# Reshaping a nanobody against a RelE/ParE family toxin

The surface this nanobody covered was mostly helical: a hydrophobic patch bordered by acidic side chains and a few basic ones, with a short strand at one edge. It belonged to a type II toxin-antitoxin system RelE/ParE family toxin from Halomicrobium.

Target sequence: MGEIEAVENVEEWVLRDLKSSSFSDEEREDAVEGIEKVEKDLVTWGRPILKVLTIVEHTGDKTVYRYRDDPLRLFFIRKGETMYCIGVGKRKTTYDRDLDQFSDRADNHPP

Starting nanobody: QVQLQESGGGLVQAGGSLRLSCAASGNKFRILYMGWYRQAPGKEREFVAAIIGEELTWYADSVKGRFTISRDNAKNTVYLQMNSLKPEDTAVYYCASGFRRYWGQGTQVTVSS

All structures and binding outcomes here are computed predictions, with no measured affinities behind them. Numbering runs sequentially along each chain, without an antibody scheme.

At the start, the binder's CDR1 and CDR2 gathered around target Leu15, with CDR2 extending to Lys19, Asp25 and Arg28. CDR3 spanned target Val32 and its acidic neighbors, while the framework met Asp25 and Glu29.

Each design was built on and compared with the reference, meaning the best design so far. Changed residues are always the binder's, and the residues they touch are the target's.

## 1. Positions 56 and 99

Leucine 56 to phenylalanine came with phenylalanine 99 to leucine. In CDR2, Leu56 had rested on Lys19 and Arg28; in CDR3, Phe99 had covered Asn9, Glu11, Val14, Leu15, Val32 and Ile35.

Introduced into this binder, the pair was a predicted improvement and became the reference. Phe56 kept both partners, while Leu99 retained only Asn9 and Val32. A ring may suit the long lysine and arginine side chains, though neither change was isolated.

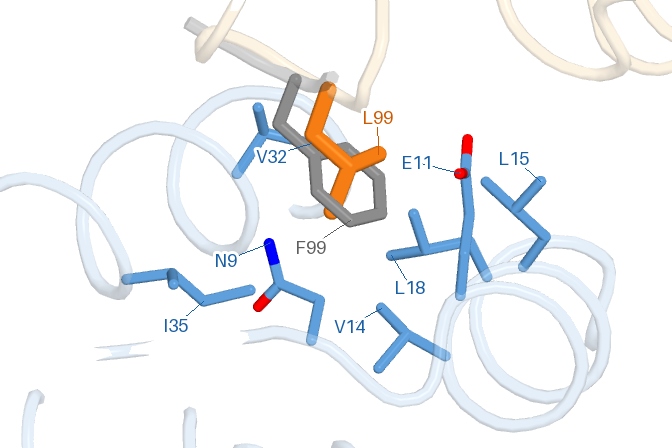
Phenylalanine 99 to leucine near target Asn9, Leu15 and Val32, with the old side chain gray, the new orange and target residues blue. The close-ups each come from a single predicted structure, whose polar contacts are dashed; the description keeps to bonds found in a majority of the models.

## 2. Positions 52 and 58

Isoleucine 52 to phenylalanine accompanied tryptophan 58 to lysine, both in CDR2. Ile52 had touched Leu15 and Lys19, and Trp58 had lain against Asp25 and Arg28.

This was likely a large setback. No reliable binding arrangement emerged. Lysine may have been unwelcome beside Arg28, or phenylalanine too bulky.

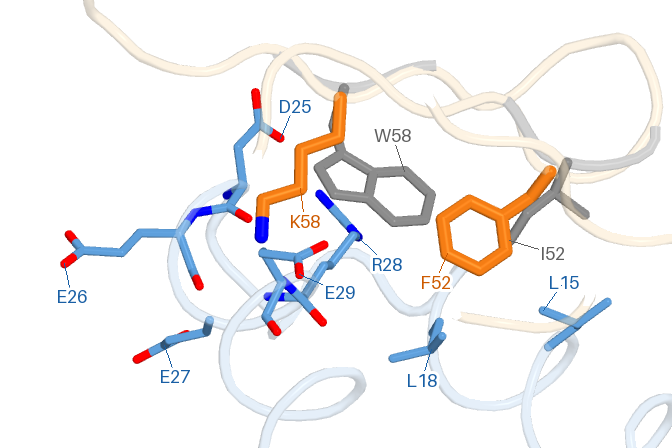
Isoleucine 52 to phenylalanine and tryptophan 58 to lysine, overlaid on the reference pose near target Leu15, Asp25 and Arg28.

## 3. Positions 32 and 100

Leucine 32 to tyrosine joined arginine 100 to phenylalanine. CDR1's Leu32 had touched Leu15; CDR3's Arg100 had formed salt bridges with Glu29 and Glu36 while leaning on Val32 and Glu33.

Probably, these left the binder holding much less tightly. Tyr32 only grazed Leu15, and Phe100 met Val32 and Glu36 without salt bridges. Either ring may have fitted poorly.

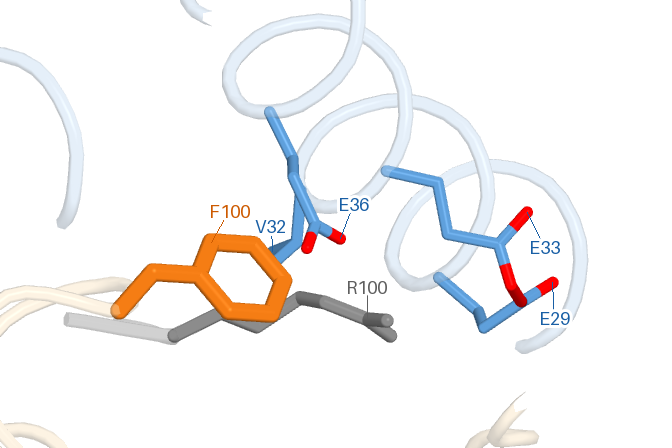
Arginine 100 to phenylalanine beside target Glu29, Val32, Glu33 and Glu36.

## 4. Positions 99 and 100

Leucine 99 to alanine and arginine 100 to tyrosine replaced both CDR3 residues touching Val32, along with the bridges to Glu29 and Glu36.

In this binder, they were a major predicted setback, with no dependable placement on the target. Alanine may have been too short to cover the hydrophobic patch, though tyrosine could share the blame.

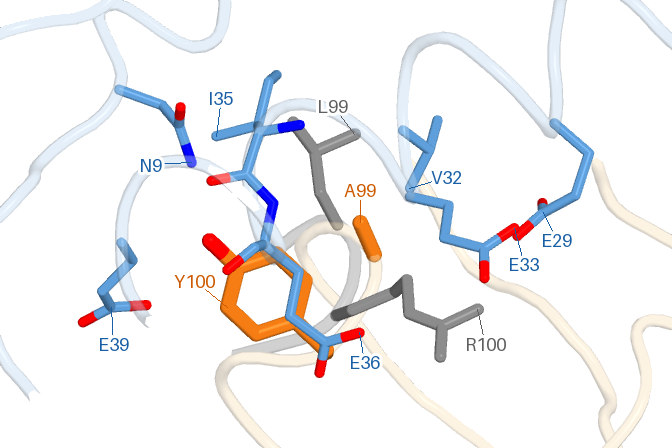
Leucine 99 to alanine and arginine 100 to tyrosine, overlaid on the reference pose near target Asn9, Val32 and Glu36.

## 5. Position 32

Leucine 32 to alanine shortened a side chain resting on Leu15.

The change was likely an improvement, and it was carried forward. Ala32 hardly reached Leu15, so contacts did not explain the gain; a smaller residue may have eased crowding.

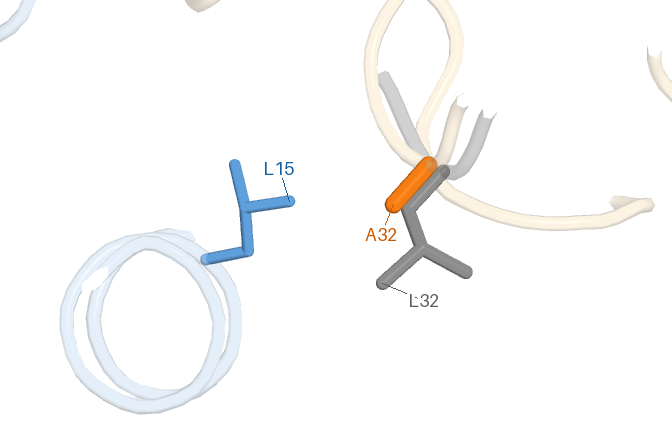
Leucine 32 to alanine beside target Leu15.

## 6. Positions 56 and 98

Phenylalanine 56 to arginine came with glycine 98 to tyrosine. Phe56 had lain on Lys19 and Arg28, while CDR3's Gly98 had just brushed Asn9 and Glu11.

Probably, the pair weakened binding greatly. Arg56 hydrogen-bonded to the Lys19 backbone but put positive charge beside Arg28, and Tyr98 pressed on Glu11. Repulsion and added bulk were both plausible causes.

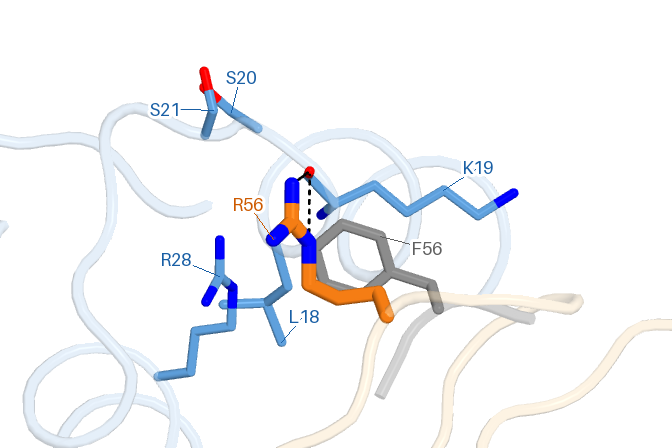
Phenylalanine 56 to arginine near target Lys19 and Arg28.

## 7. Positions 33 and 56

Tyrosine 33 to asparagine accompanied phenylalanine 56 to tryptophan. CDR1's Tyr33 had covered Leu15, and Phe56 had met Lys19 and Arg28.

Introduced together, they were a severe predicted setback. The complex could not be modelled with confidence. Small, polar asparagine may have left Leu15 exposed, or tryptophan may have outgrown its site.

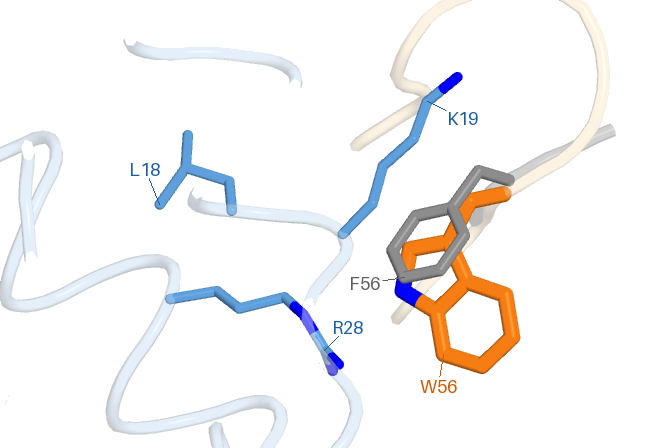
Phenylalanine 56 to tryptophan, overlaid on the reference pose near target Lys19 and Arg28.

## 8. Position 98

Glycine 98 to isoleucine added a branched side chain where the loop had skimmed Asn9 and Glu11.

This was likely a large setback. Ile98 made only glancing contact with Leu15 and Val32, and binder Leu99 traded Val32 for Asn9. The loop may have needed glycine's compactness or backbone freedom.

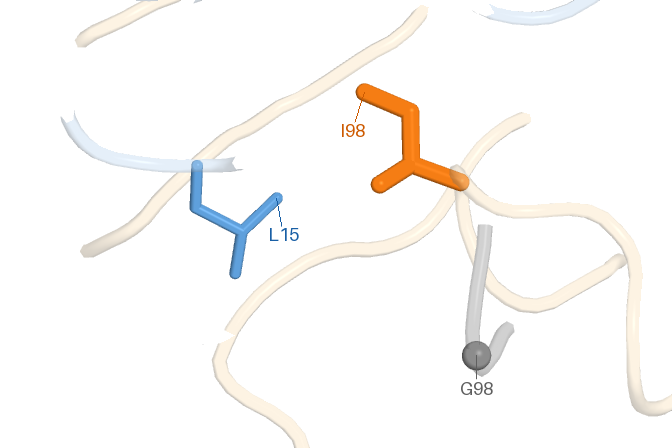
Glycine 98 to isoleucine near target Leu15, with the old binder overlaid on the new pose.

## 9. Positions 59 and 99

Tyrosine 59 to histidine joined leucine 99 to tryptophan. CDR2's Tyr59 had grazed Asp25, and Leu99 had sat on Val32.

Probably, the binder held about as tightly, and the reference stayed. His59 remained peripheral. Trp99 spread across Asn9, Val14, Leu15, Leu18 and Val32 and hydrogen-bonded to Glu11, while binder Tyr33 shifted from Leu15 to Glu29 and Val32. The patch apparently had room for a large ring, without a net benefit here.

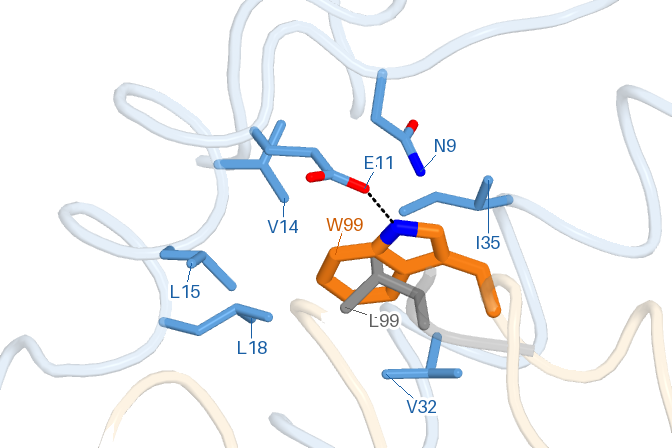
Leucine 99 to tryptophan among target Glu11, Val14, Leu15, Leu18 and Val32.

## 10. Positions 52 and 98

Isoleucine 52 to tyrosine came with glycine 98 to lysine. Ile52 had met Leu15 and Lys19; Gly98 had lain near Asn9 and Glu11.

In this binder, the pair was a large predicted setback. Tyr52 reached Val14, Leu15 and Leu18, but Lys98 merely brushed Glu36. Losing the glycine may have been enough, as in design 8.

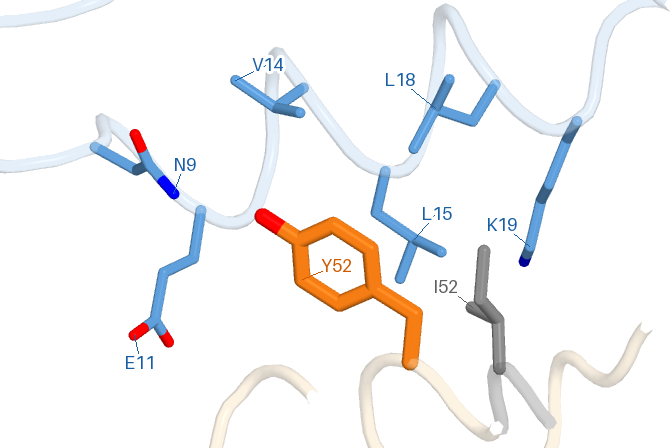
Isoleucine 52 to tyrosine near target Val14, Leu15 and Leu18.

## 11. Positions 32 and 98

Alanine 32 to arginine and glycine 98 to threonine enlarged two residues that had lightly touched the target, the first at Leu15 and the second at Asn9 and Glu11.

They were likely a major setback. Arg32 leaned on Leu15 and Thr98 grazed Glu11. Replacing the glycine was again suspect, though arginine could have contributed.

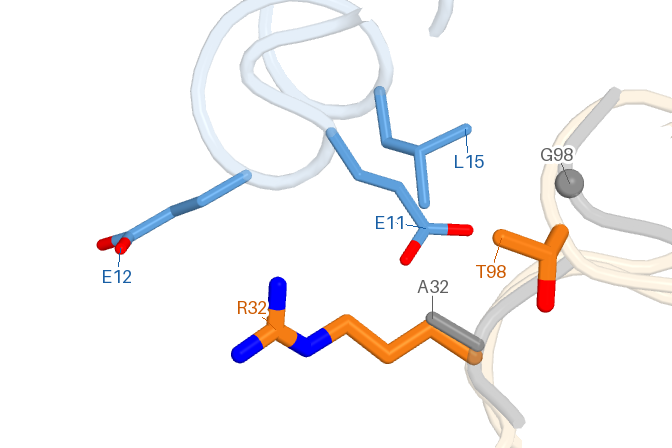
Alanine 32 to arginine and glycine 98 to threonine near target Glu11, Glu12 and Leu15.

## 12. Position 56

Phenylalanine 56 to methionine put a flexible chain in place of the ring against Lys19 and Arg28.

Probably, this left binding far weaker. Met56 kept both partners, so its contacts alone did not explain the drop. A flat, rigid ring of phenylalanine's size may have fitted them better.

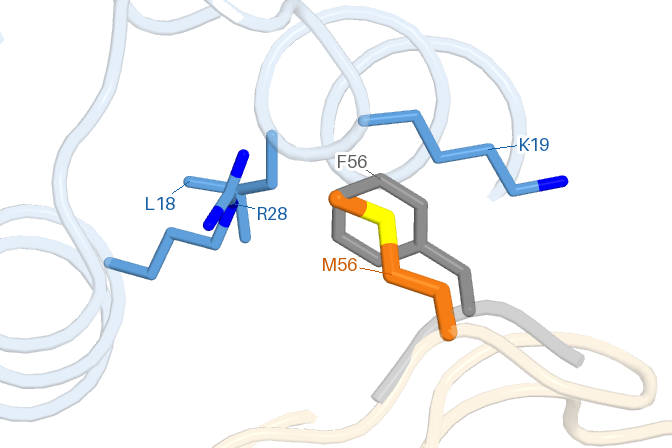
Phenylalanine 56 to methionine beside target Lys19 and Arg28.

## 13. Position 52

Isoleucine 52 to aspartate placed a negative charge where the binder had touched Leu15 and Lys19.

Introduced alone, it was roughly neutral for predicted binding and was not kept. Asp52 still met Leu15, and both it and binder Glu54 formed salt bridges with Lys19. Charge pairing may have offset the lost hydrophobic surface.

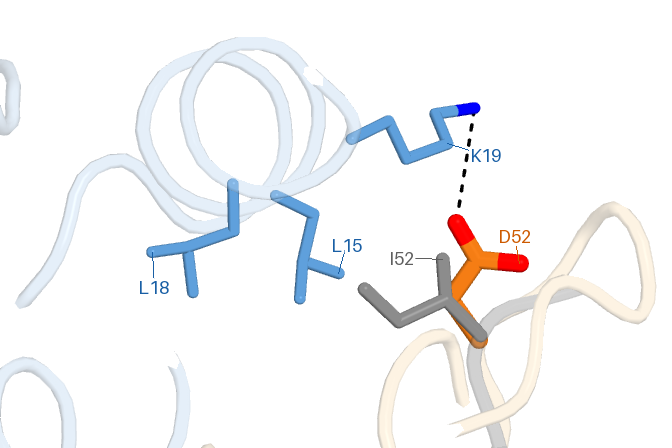
Isoleucine 52 to aspartate near target Leu15 and Lys19.

## 14. Positions 56 and 99

Phenylalanine 56 to leucine accompanied leucine 99 to valine, shrinking the residue on Lys19 and Arg28 and the one on Val32.

This was likely a severe setback, and no trustworthy pose was found. The starting binder had docked with Leu56 alongside Phe99, so trimming both sites may have removed too much packing.

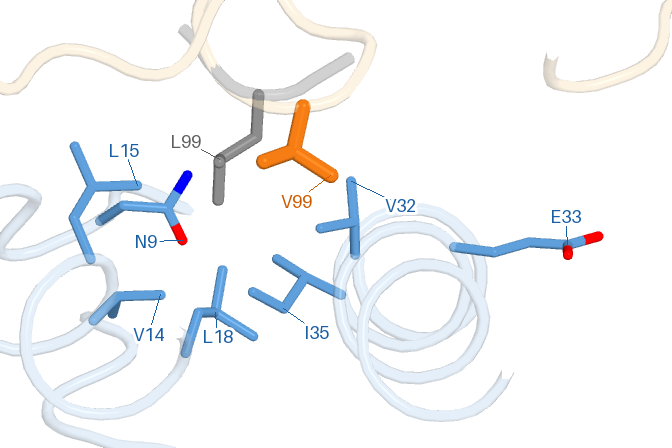
Leucine 99 to valine, overlaid on the reference pose near target Asn9, Leu15 and Val32.

## 15. Positions 56 and 99

Phenylalanine 56 to valine and leucine 99 to serine altered the same contacts, at Lys19 and Arg28 and at Val32 respectively.

Probably, the binder held far less tightly. Its position on the target was uncertain. Valine offered little reach, and polar serine seemed a poor partner for a hydrophobic patch.

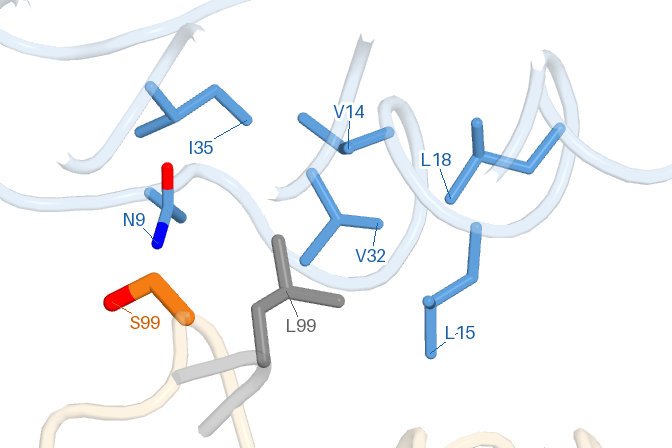
Leucine 99 to serine, overlaid on the reference pose near target Val14, Leu15 and Val32.

## 16. Positions 100 and 101

Arginine 100 to leucine joined arginine 101 to lysine in CDR3. Arg100 had bridged to Glu29 and Glu36 and rested on Val32, Glu33 and Glu36. Arg101 had paired with Glu39 and hydrogen-bonded to the Val7 backbone.

Introduced together, they were a predicted improvement and became the reference. Leu100 kept the packing without the bridges, Lys101 preserved both interactions, and the binder's framework Arg45 took up Glu36. Leucine may have suited Val32 while Arg45 supplied the charge, but neither change was tested alone.

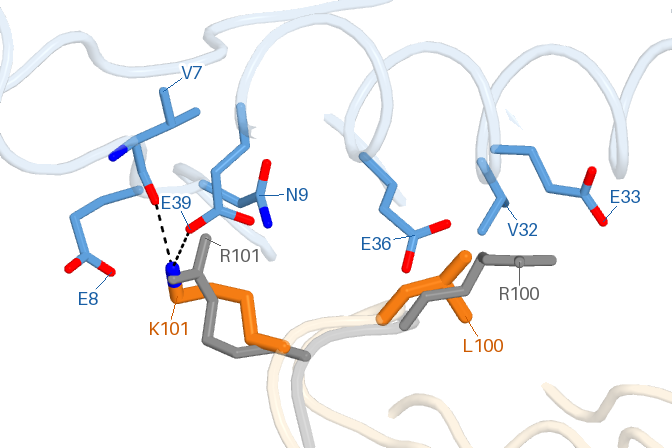
Arginine 100 to leucine and arginine 101 to lysine near target Val7, Val32, Glu36 and Glu39.

## 17. Positions 58 and 100

Tryptophan 58 to tyrosine came with leucine 100 to arginine. Trp58 had covered Asp25 and Arg28, and Leu100 had covered Val32, Glu33 and Glu36.

The pair was likely a setback. Tyr58 kept the same partners, and Arg100 restored the bridges to Glu29 and Glu36. The smaller ring, the loss of leucine or both may have outweighed them.

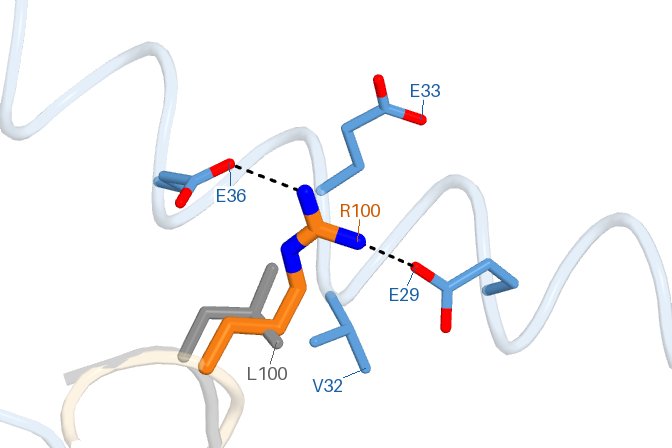
Leucine 100 to arginine beside target Glu29, Val32 and Glu36.

## 18. Position 58

Tryptophan 58 to histidine put a smaller, more polar ring at the contact with Asp25 and Arg28.

Probably, this weakened binding greatly. His58 found no stable partner, suggesting that this site depended on a broad aromatic face.

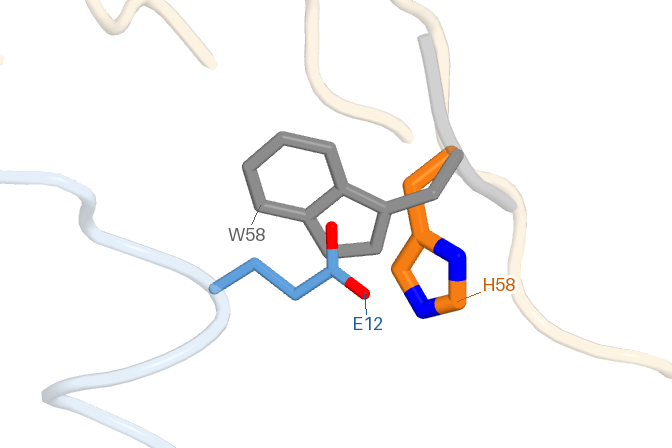
Tryptophan 58 to histidine with target Glu12, the old binder overlaid on the new pose.

## What the predictions favored

Design 16 was the best overall, with a confidently modelled interface and far better predicted binding than the start. It carried Ala32, Phe56, Leu99, Leu100 and Lys101.

Final nanobody: QVQLQESGGGLVQAGGSLRLSCAASGNKFRIAYMGWYRQAPGKEREFVAAIIGEEFTWYADSVKGRFTISRDNAKNTVYLQMNSLKPEDTAVYYCASGLLKYWGQGTQVTVSS

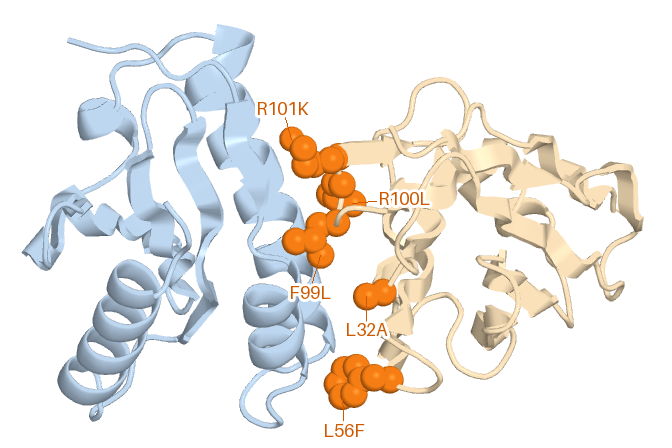
The final complex, with the target pale blue, the binder pale orange and side chains differing from the start as orange spheres.

The predictions favored two aromatic residues in CDR2: Phe56 against target Lys19 and Arg28, and Trp58 against Asp25 and Arg28. Around target Leu15, they favored a small residue at binder position 32, alongside Tyr33 and Ile52, where aspartate was also tolerated.

In CDR3, they favored Gly98, a hydrophobic residue at least leucine's size at 99, and Leu100 paired with Lys101. Polar contacts completed the interface: binder Lys101 with target Glu39 and the Val7 backbone, Arg45 with Glu36, Lys64 with Asp25, and Tyr37 with Glu29, which binder Phe47 also touched.

The clearest things to avoid were replacing Gly98, Phe56 or Trp58, since each lost heavily in predicted binding when changed alone. Small residues at 99 and rings at 52 or 100 also fared badly, though only in combinations. On this surface, the predictions favored side chains of fitting size and shape over simply adding contacts.